The surface this binder covers on the nucleoside diphosphate kinase regulator from Bacteroidia spans strands, helices and loops, mixing hydrophobic side chains with charged ones.

Target sequence: MEEKIKITELDYTRLSNLVGLARKEKGIELKNLEALAHEIKRAEKVNSKEISSEFITMNSIVHVENIDTQKPMKIKIVYPKEADFTKGHVSVLSPLGSALLGYKVGDTVQFEAPRGKVSIKILAIEYQPEANGEYAI

The starting design is an 89-residue minibinder: GDEELDRLLSGMSLDEVEAYKMFFYYAGLDEIKRKIRREVLERKQRRAGDEDEELDEEDEEEIERLWEEQMDRMERIIERHLRKKRREQ

Predicted starting complex, target first:
């Protein structure tokens, strides 16, 4: 166990509800879900008006880079109903989304994907709702 | 469908198709598998008339096969576009 991620109190509440509902969905694979549940439960909860702009929150738009290929990506972390990987809107329940939430610019994160383990470096946050005064999204 | 993906990728630059490929693997395949799983479960529940029906080993094998088939189809389309755009660079 490493440093705790940071999430807003609002994101924690919404993500806790999301996880609770997802657990009740029959046939769902639970590995990534339980990992996310564990991370948010132990996370440092911060008021939306006080979270540093360097942390990835729900609905943040971020620039990341695959360490091995050095290929960049622009990603928006969203709730599952809003997911559209074709537009770079990735579900917080996806391998990529769950690995990024609550980490900061400069961090490297790792996750398992269908073709193997992936390492991603967080380069910049283009948009964080809280840094732009949007505390209710 | 396949035609929509083909049209979408045709309009992208090499860098954009490379990014699409990463999104496909890092988030998209997970979304696709969940959709397939939901559809198989709903069909089984409807046929049995029982909302308590659960997926069994045969169902899981079918889900994996359908998921792999869709993954293979999309990979072929993505790779075809990558090869084309790399030649044009």
């Amino acid at each position: 166990m490493e440093e705790k991620i940071k999430i807003t109190e609002l994101d924690y509440t919404r993500l806790s509800n999301l996880v609770g509902l997802a657990r009740k969905e029959k046939g769902i694979e639970l590995k990534n879900l339980e990992a996310l549940a564990h991370e948010i439960k132990r996370a440092e909860k911060v008021n939306s008006k006080e979270i540093s702009s360097e942390f990835i929150t729900m609905n943040s738009i971020v620039h990341v880079e695959n360490i091995d290929t050095q290929k960049p990506m622009k990603i928006k972390i969203v709730y599952p109903k809003e997911a559209d990987f074709t537009k770079g809107h990735v579900s917080v329940l996806s391998p990529l989304g769950s690995a990024l939430l609550g980490y900061k610019v400069g961090d490297t994160v790792q996750f398992e994907a269908p073709r193997g383990k992936v390492s991603i470096k967080i380069l910049a946050i283009e948009y964080q709702p809280e840094a732009n005064g949007e505390y209710a999204i | 469908g396949d035609e929509e993906l083909d049209r979408l990728l045709s309009g992208m630059s090499l860098d954009e198709v490379e990014a699409y490929k990463m999104f496909f693997y890092y988030a998209g395949l997970d979304e696709i598998k969940r959709k397939i799983r939901r559809e198989v479960l709903e069909r089984k529940q409807r046929r049995a008339g029982d909302e308590d029906e659960e997926l069994d080993e045969e169902d899981e094998e079918e889900i994996e096969r359908l998921w792999e088939e869709q993954m293979d189809r999309m990979e072929r389309i993505i790779e075809r576009h990558l090869r084309k755009k790399r030649r044009e660079q």

The binder's second helix lies across target residues including Met73, Phe85, Val90 and Leu96, while its third reaches the target's Arg115. All structures and binding outcomes here come from computation, not measurement.

## Mutant 1: a loop charge

What does E51Q do to the starting design?

It is predicted to be neutral. Neither glutamate nor glutamine makes steady contact with the target from this loop, and the start remains the running best.

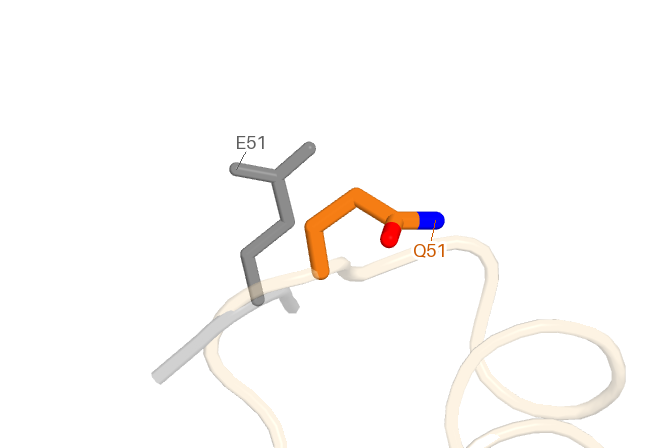
E51Q, with the old binder overlaid on the new pose, the old side chain gray and the new orange; target residues, otherwise blue, are too distant to appear. Each close-up shows one of several predicted models, with close polar atoms joined by dashes; some don't hold up in repeat predictions, and the text doesn't count them.

## Mutant 2: a longer acid

Does D52E, next along the loop, matter?

Predicted affinity stays about level. The longer side chain forms no lasting target contact, just like the original, and is not kept.

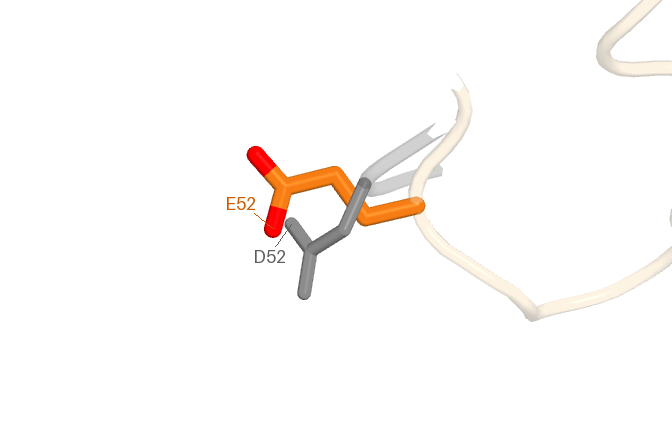
D52E, with the old binder overlaid on the new pose and no target residue near enough to draw.

## Mutant 3: the third helix

What happens with D72S?

Predicted affinity rises, making this the running best. Neither aspartate nor serine touches the target steadily from this position, so the contacts do not explain the gain.

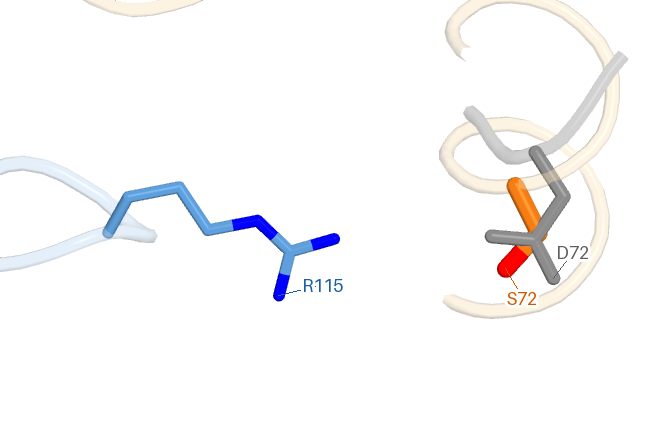
D72S, shown with the target's Arg115.

## Mutant 4: across the helices

How do L8F, M22R, E31D and M74L fare together?

The mutant is far less likely to bind, by the model, and is dropped. In the running best, binder Met22 rests against the target's Lys71 and Met73, while the other three positions make little or no contact. The mutant cannot be placed reliably, so its contacts are unknown. Repulsion between the new arginine and target Lys71 is one possible cause.

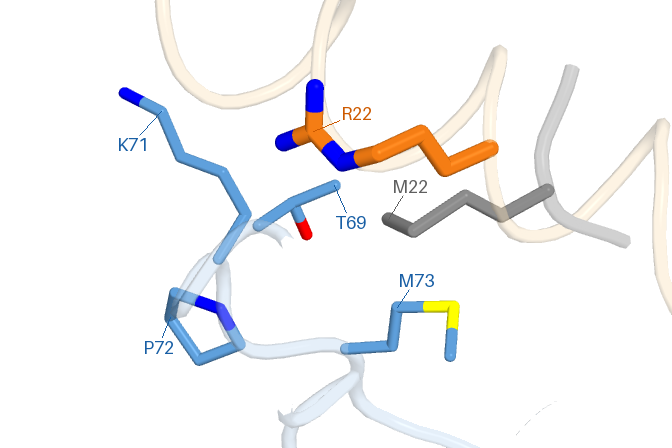
M22R beside the target's Thr69, Lys71, Pro72 and Met73.

## Mutant 5: moving a tyrosine

What follows from Y26V, G28Y, Q45L and E75D?

Predicted affinity falls, and the running best stands. Binder Val26 keeps the backbone hydrogen bond to target Leu96, but loses the tyrosine's bond to Asn66 and its packing with Met73 and Val118. Binder Asp75 lacks the salt bridge to target Arg115, and Leu45 makes no steady contact. The new Tyr28 meets the target's Asp84, Phe85, His89 and Val90, and the pose shifts. These additions apparently fail to offset the losses.

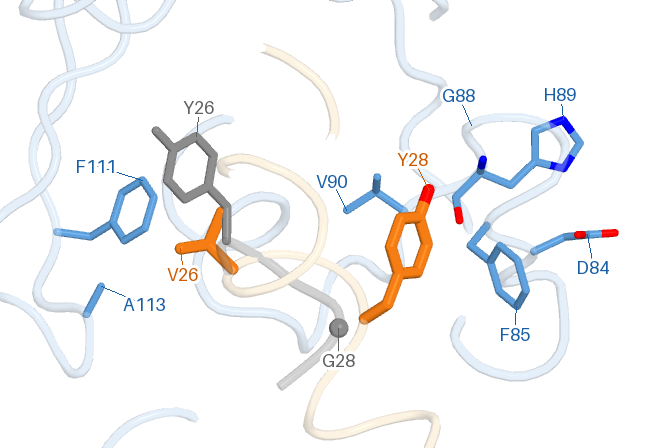
Y26V and G28Y among target residues including Phe85, His89, Val90 and Phe111.

## Mutant 6: rings and arginines

What is the effect of G28H, D30F, L41R and Q45R?

The set is predicted to be strongly deleterious and is discarded. Binder His28 leans on target Phe85, and Phe30 extends the aspartate's contact with target Pro95 to Glu29, Leu93 and Ser94. However, both new arginines lose touch with target Lys26, and binder Arg37 loses its hydrogen bond to target Gly27. No single replacement can be blamed.

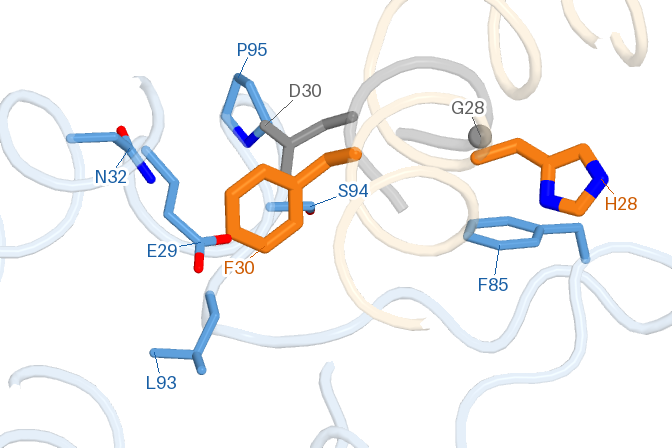
D30F and G28H with target residues including Phe85, Leu93, Ser94 and Pro95.

## Mutant 7: one ring out, one in

How does the binder respond to F23V with D30Y?

Predicted affinity rises sharply, and both join the running best. Binder Val23 still meets the target's Met73 and Phe85, though it gives up Ile75, Gly88 and Val90. Where binder Asp30 reaches only target Pro95, Tyr30 also covers Leu93 and Ser94. A ring plausibly suits this largely nonpolar patch better than a charge, and a smaller residue at 23 may let the helix settle, but the two effects are not separated.

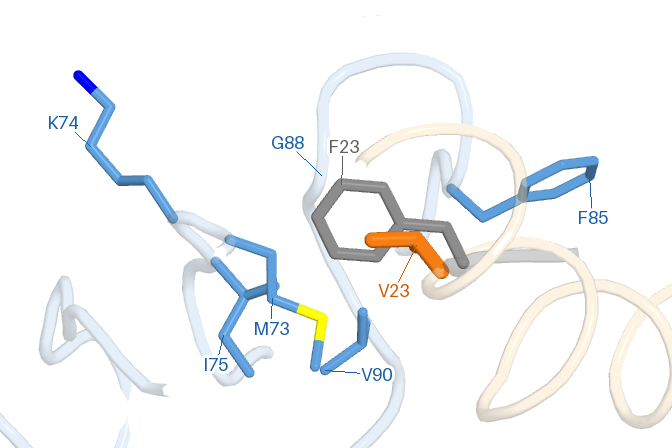
F23V facing target residues including Met73, Ile75, Phe85 and Val90.

## Mutant 8: basic side chains

Do K33H and R38K change the prediction?

They are predicted to be neutral and are left out. The binder loses a faint contact with target Glu29 and the salt bridges from its Arg34 and Arg38 to target Glu25, which suggests those charge pairs contribute little.

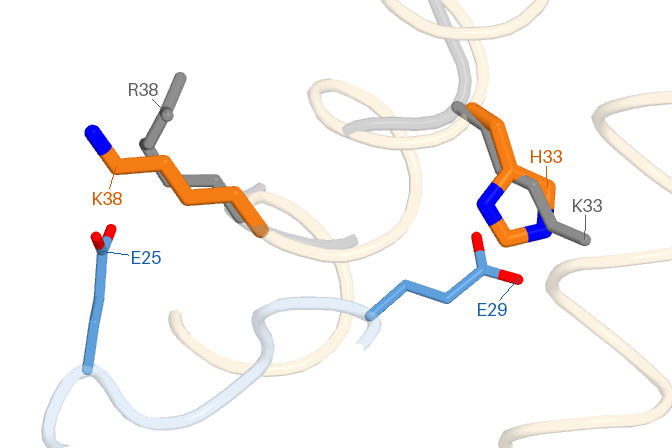
K33H and R38K with the target's Glu25 and Glu29.

## Mutant 9: glycine to isoleucine

What does G28I do alone?

It makes binding less likely, by the model, so glycine stays. Binder Gly28 only grazes target Phe85, whereas isoleucine presses against it. Meanwhile, binder Tyr20 loses the target's Phe85 and Thr86, and binder Ala19 loses target Met73. Although binder Gln45 gains a hydrogen bond to target Lys26, bulk at 28 seems to pry the earlier turns of the helix away.

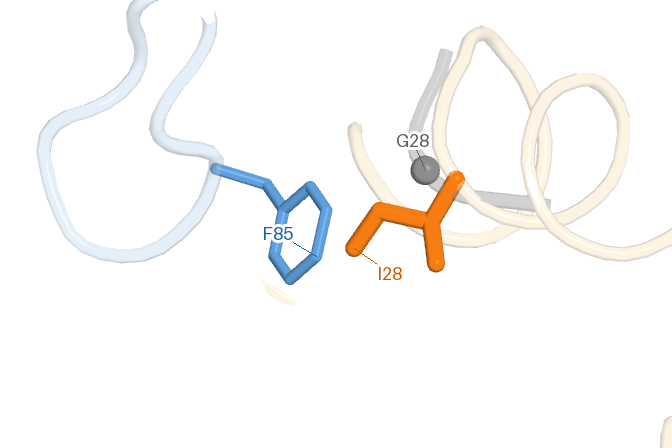
G28I next to the target's Phe85.

## Mutant 10: charge and bulk

Where do M22K, V23R, G28L and E75W lead?

Predicted affinity falls steeply, and none is kept. Binder Lys22 loses most of methionine's packing, while Arg23 hydrogen-bonds to the target backbone at Phe85 and Thr86 but leaves Met73. Binder Leu28 meets target Phe85, Trp75 forfeits the salt bridge to target Arg115, and Tyr26 loses its backbone bond to target Leu96. Charges on a hydrophobic patch may be costly, as may filling position 28.

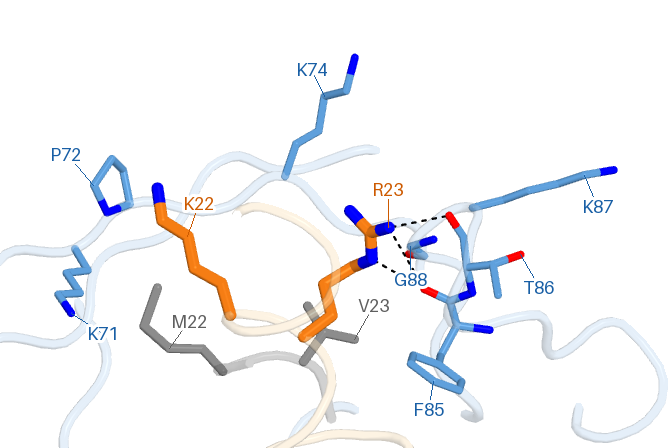
V23R and M22K with target residues including Lys71, Pro72, Phe85 and Thr86.

## Mutant 11: two tryptophans

What comes of enlarging two rings with Y20W and F24W?

Predicted affinity is essentially unchanged, as is the running best. Both tryptophans retain contact with target Phe85, and binder Trp20 adds a hydrogen bond to the backbone of target Thr86. Larger rings appear to be tolerated here without benefit.

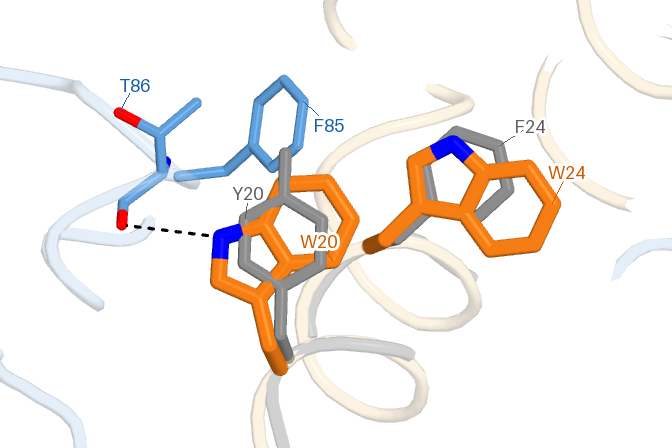
Y20W and F24W beside the target's Phe85 and Thr86.

## Mutant 12: along the second helix

How does the combination of Y20F, V23I, L29A and R34Q perform?

It is predicted to be beneficial and becomes the running best. Binder Ile23 recovers target Ile75 while holding Met73 and Phe85. Binder Phe20 and Ala29 keep their predecessors' partners, and Gln34 gives up the salt bridge to target Glu25. Nearby, binder Tyr25 gains the target's Pro114 and Arg115, and Tyr26 gains target Ala113. Isoleucine's extra carbon may improve the fit, though its share is not isolated.

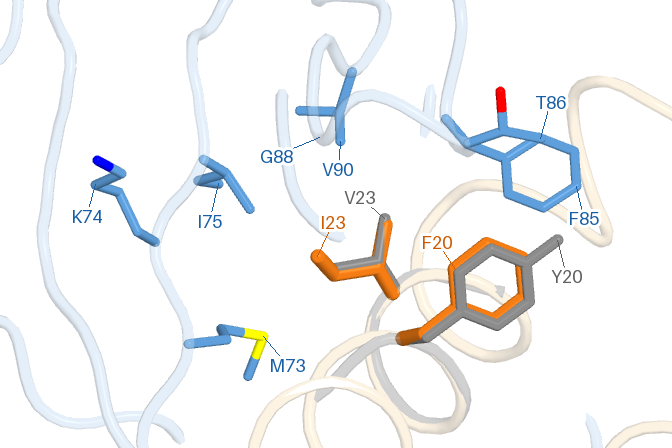
V23I and Y20F with target residues including Met73, Ile75, Phe85 and Thr86.

## Mutant 13: a hydroxyl group

Does removing a hydroxyl through Y30F matter?

The mutant is about as likely to bind, by the model, and tyrosine stays. Either ring covers the target's Asn32, Leu93, Ser94 and Pro95, so the hydroxyl looks dispensable. Phe30 is therefore an unlikely sole cause of the result for mutant 6.

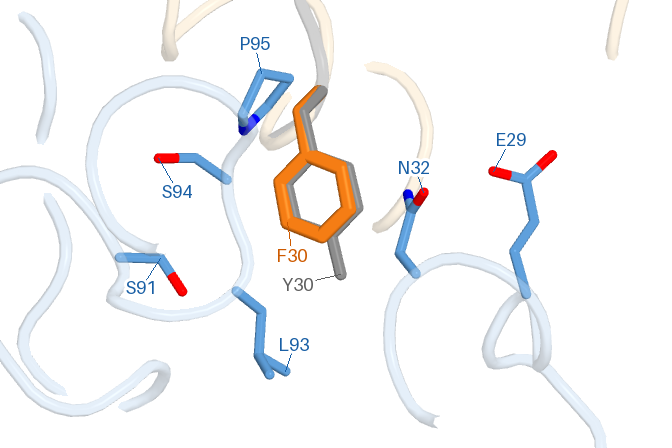
Y30F against target residues including Asn32, Leu93, Ser94 and Pro95.

## Mutant 14: lysines and isoleucines

What about L8K, F24I, A27I and E31K?

Predicted affinity falls a long way, and the set is rejected. Binder Glu31 hydrogen-bonds to the target backbone at Phe85 and Ser91; lysine, unable to accept such bonds, keeps only the packing. Binder Ile27 adds target Phe85 to alanine's contact with Val90, and Ile24 stays on that ring, but binder Phe20 leaves it. Binder Lys8 makes no steady contact. Lost bonds and crowding could both contribute.

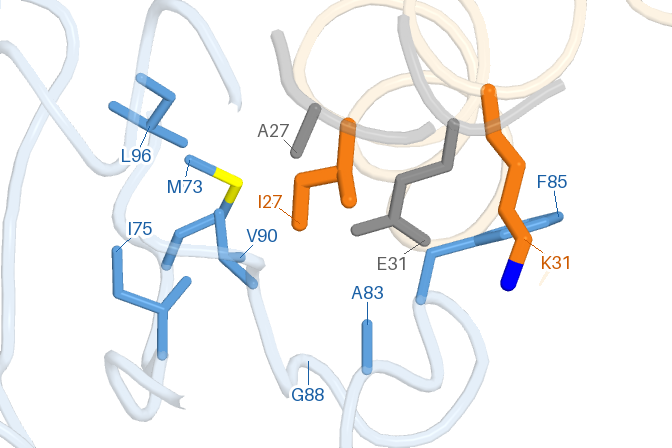
E31K and A27I among target residues including Ala83, Phe85 and Val90.

## Mutant 15: helix and loop

How do Y25L, Q45F, A48G and D50S compare with the running best?

Together they are predicted to be neutral and are not carried forward. Binder Tyr25 lies against the target's Pro114 and Arg115, hydrogen-bonding to the latter, whereas leucine merely brushes them. The other new residues have no lasting contacts. Either the tyrosine matters little or new packing, such as binder Met71 on target Pro114, compensates.

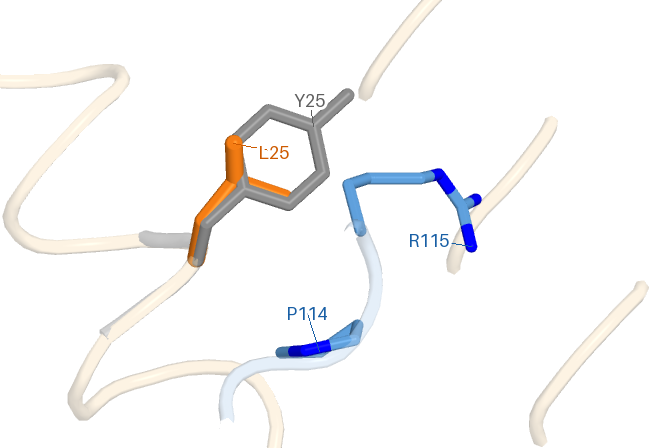
Y25L near the target's Pro114 and Arg115.

## Mutant 16: a ring and a shorter acid

What results from pairing G28F with E31D?

The pair is predicted to be deleterious, so the running best holds. Binder Phe28 reaches the target's Asp84 and Phe85, but binder Ile23 and Phe24 lose that same target ring. Binder Asp31 keeps glutamate's charge without its hydrogen bonds to the target backbone. This suggests that reach matters at 31 and that bulk at 28 again displaces neighbours.

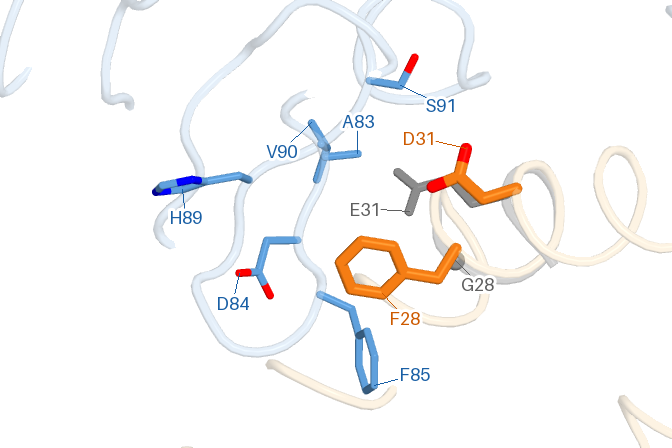
E31D and G28F with target residues including Ala83, Asp84, Phe85 and Ser91.

## Mutant 17: a phenol and an amide

Which way do I23Y and R37N move the prediction?

Predicted affinity falls, and neither is adopted. Binder Tyr23 adds contacts with the target's Lys74 and Gly88, including a hydrogen bond to the Lys74 backbone. Yet binder Asn37 lacks arginine's bond to target Gly27, binder Tyr26 loses target Ile120, and binder Glu31 loses its bond to target Ser91. The ring may be too large, the asparagine too short, or both.

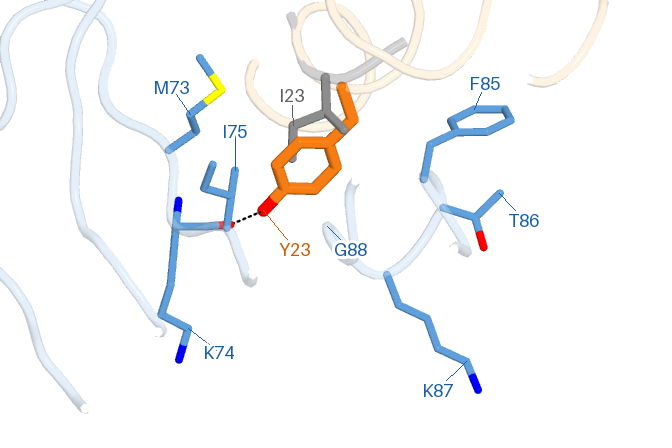
I23Y with target residues including Met73, Lys74, Ile75 and Phe85.

## What does this target want from a binder?

The best design overall is mutant 12, which is far more likely to bind than the start, by the model. Relative to the start, it carries Y20F, F23I, L29A, D30Y, R34Q and D72S.

Its sequence is: GDEELDRLLSGMSLDEVEAFKMIFYYAGAYEIKQKIRREVLERKQRRAGDEDEELDEEDEEEIERLWEEQMSRMERIIERHLRKKRREQ

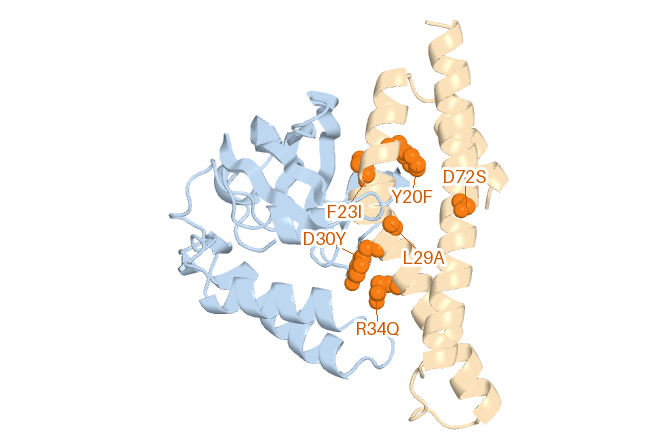
The final complex, with the target pale blue, the binder pale orange and side chains that differ from the start as orange spheres.

The predictions favor a helix with a closely fitted hydrophobic face. Aromatic residues at binder positions 20 and 24 meet target Phe85, while binder Met22 and a medium-sized branched residue at 23 cover target Met73. Binder Tyr26 combines broad packing with hydrogen bonds to the target's Asn66 and Leu96, and tyrosine or phenylalanine at 30 covers the target from Leu93 to Pro95.

Around this face, the favored designs retain binder Glu31 and Arg37 for hydrogen bonds to the target backbone, and Glu75 for its salt bridge to target Arg115, although none of these is tested alone.

The clearest thing to avoid is bulk at binder position 28: every mutant replacing that glycine has lower predicted affinity. Combined replacements also argue, less directly, against positive charge at 22, 23 or 31, a large ring at 23, and enlarging Ala27. On this surface, the predictions favor added contact where it leaves the rest of the helix seated.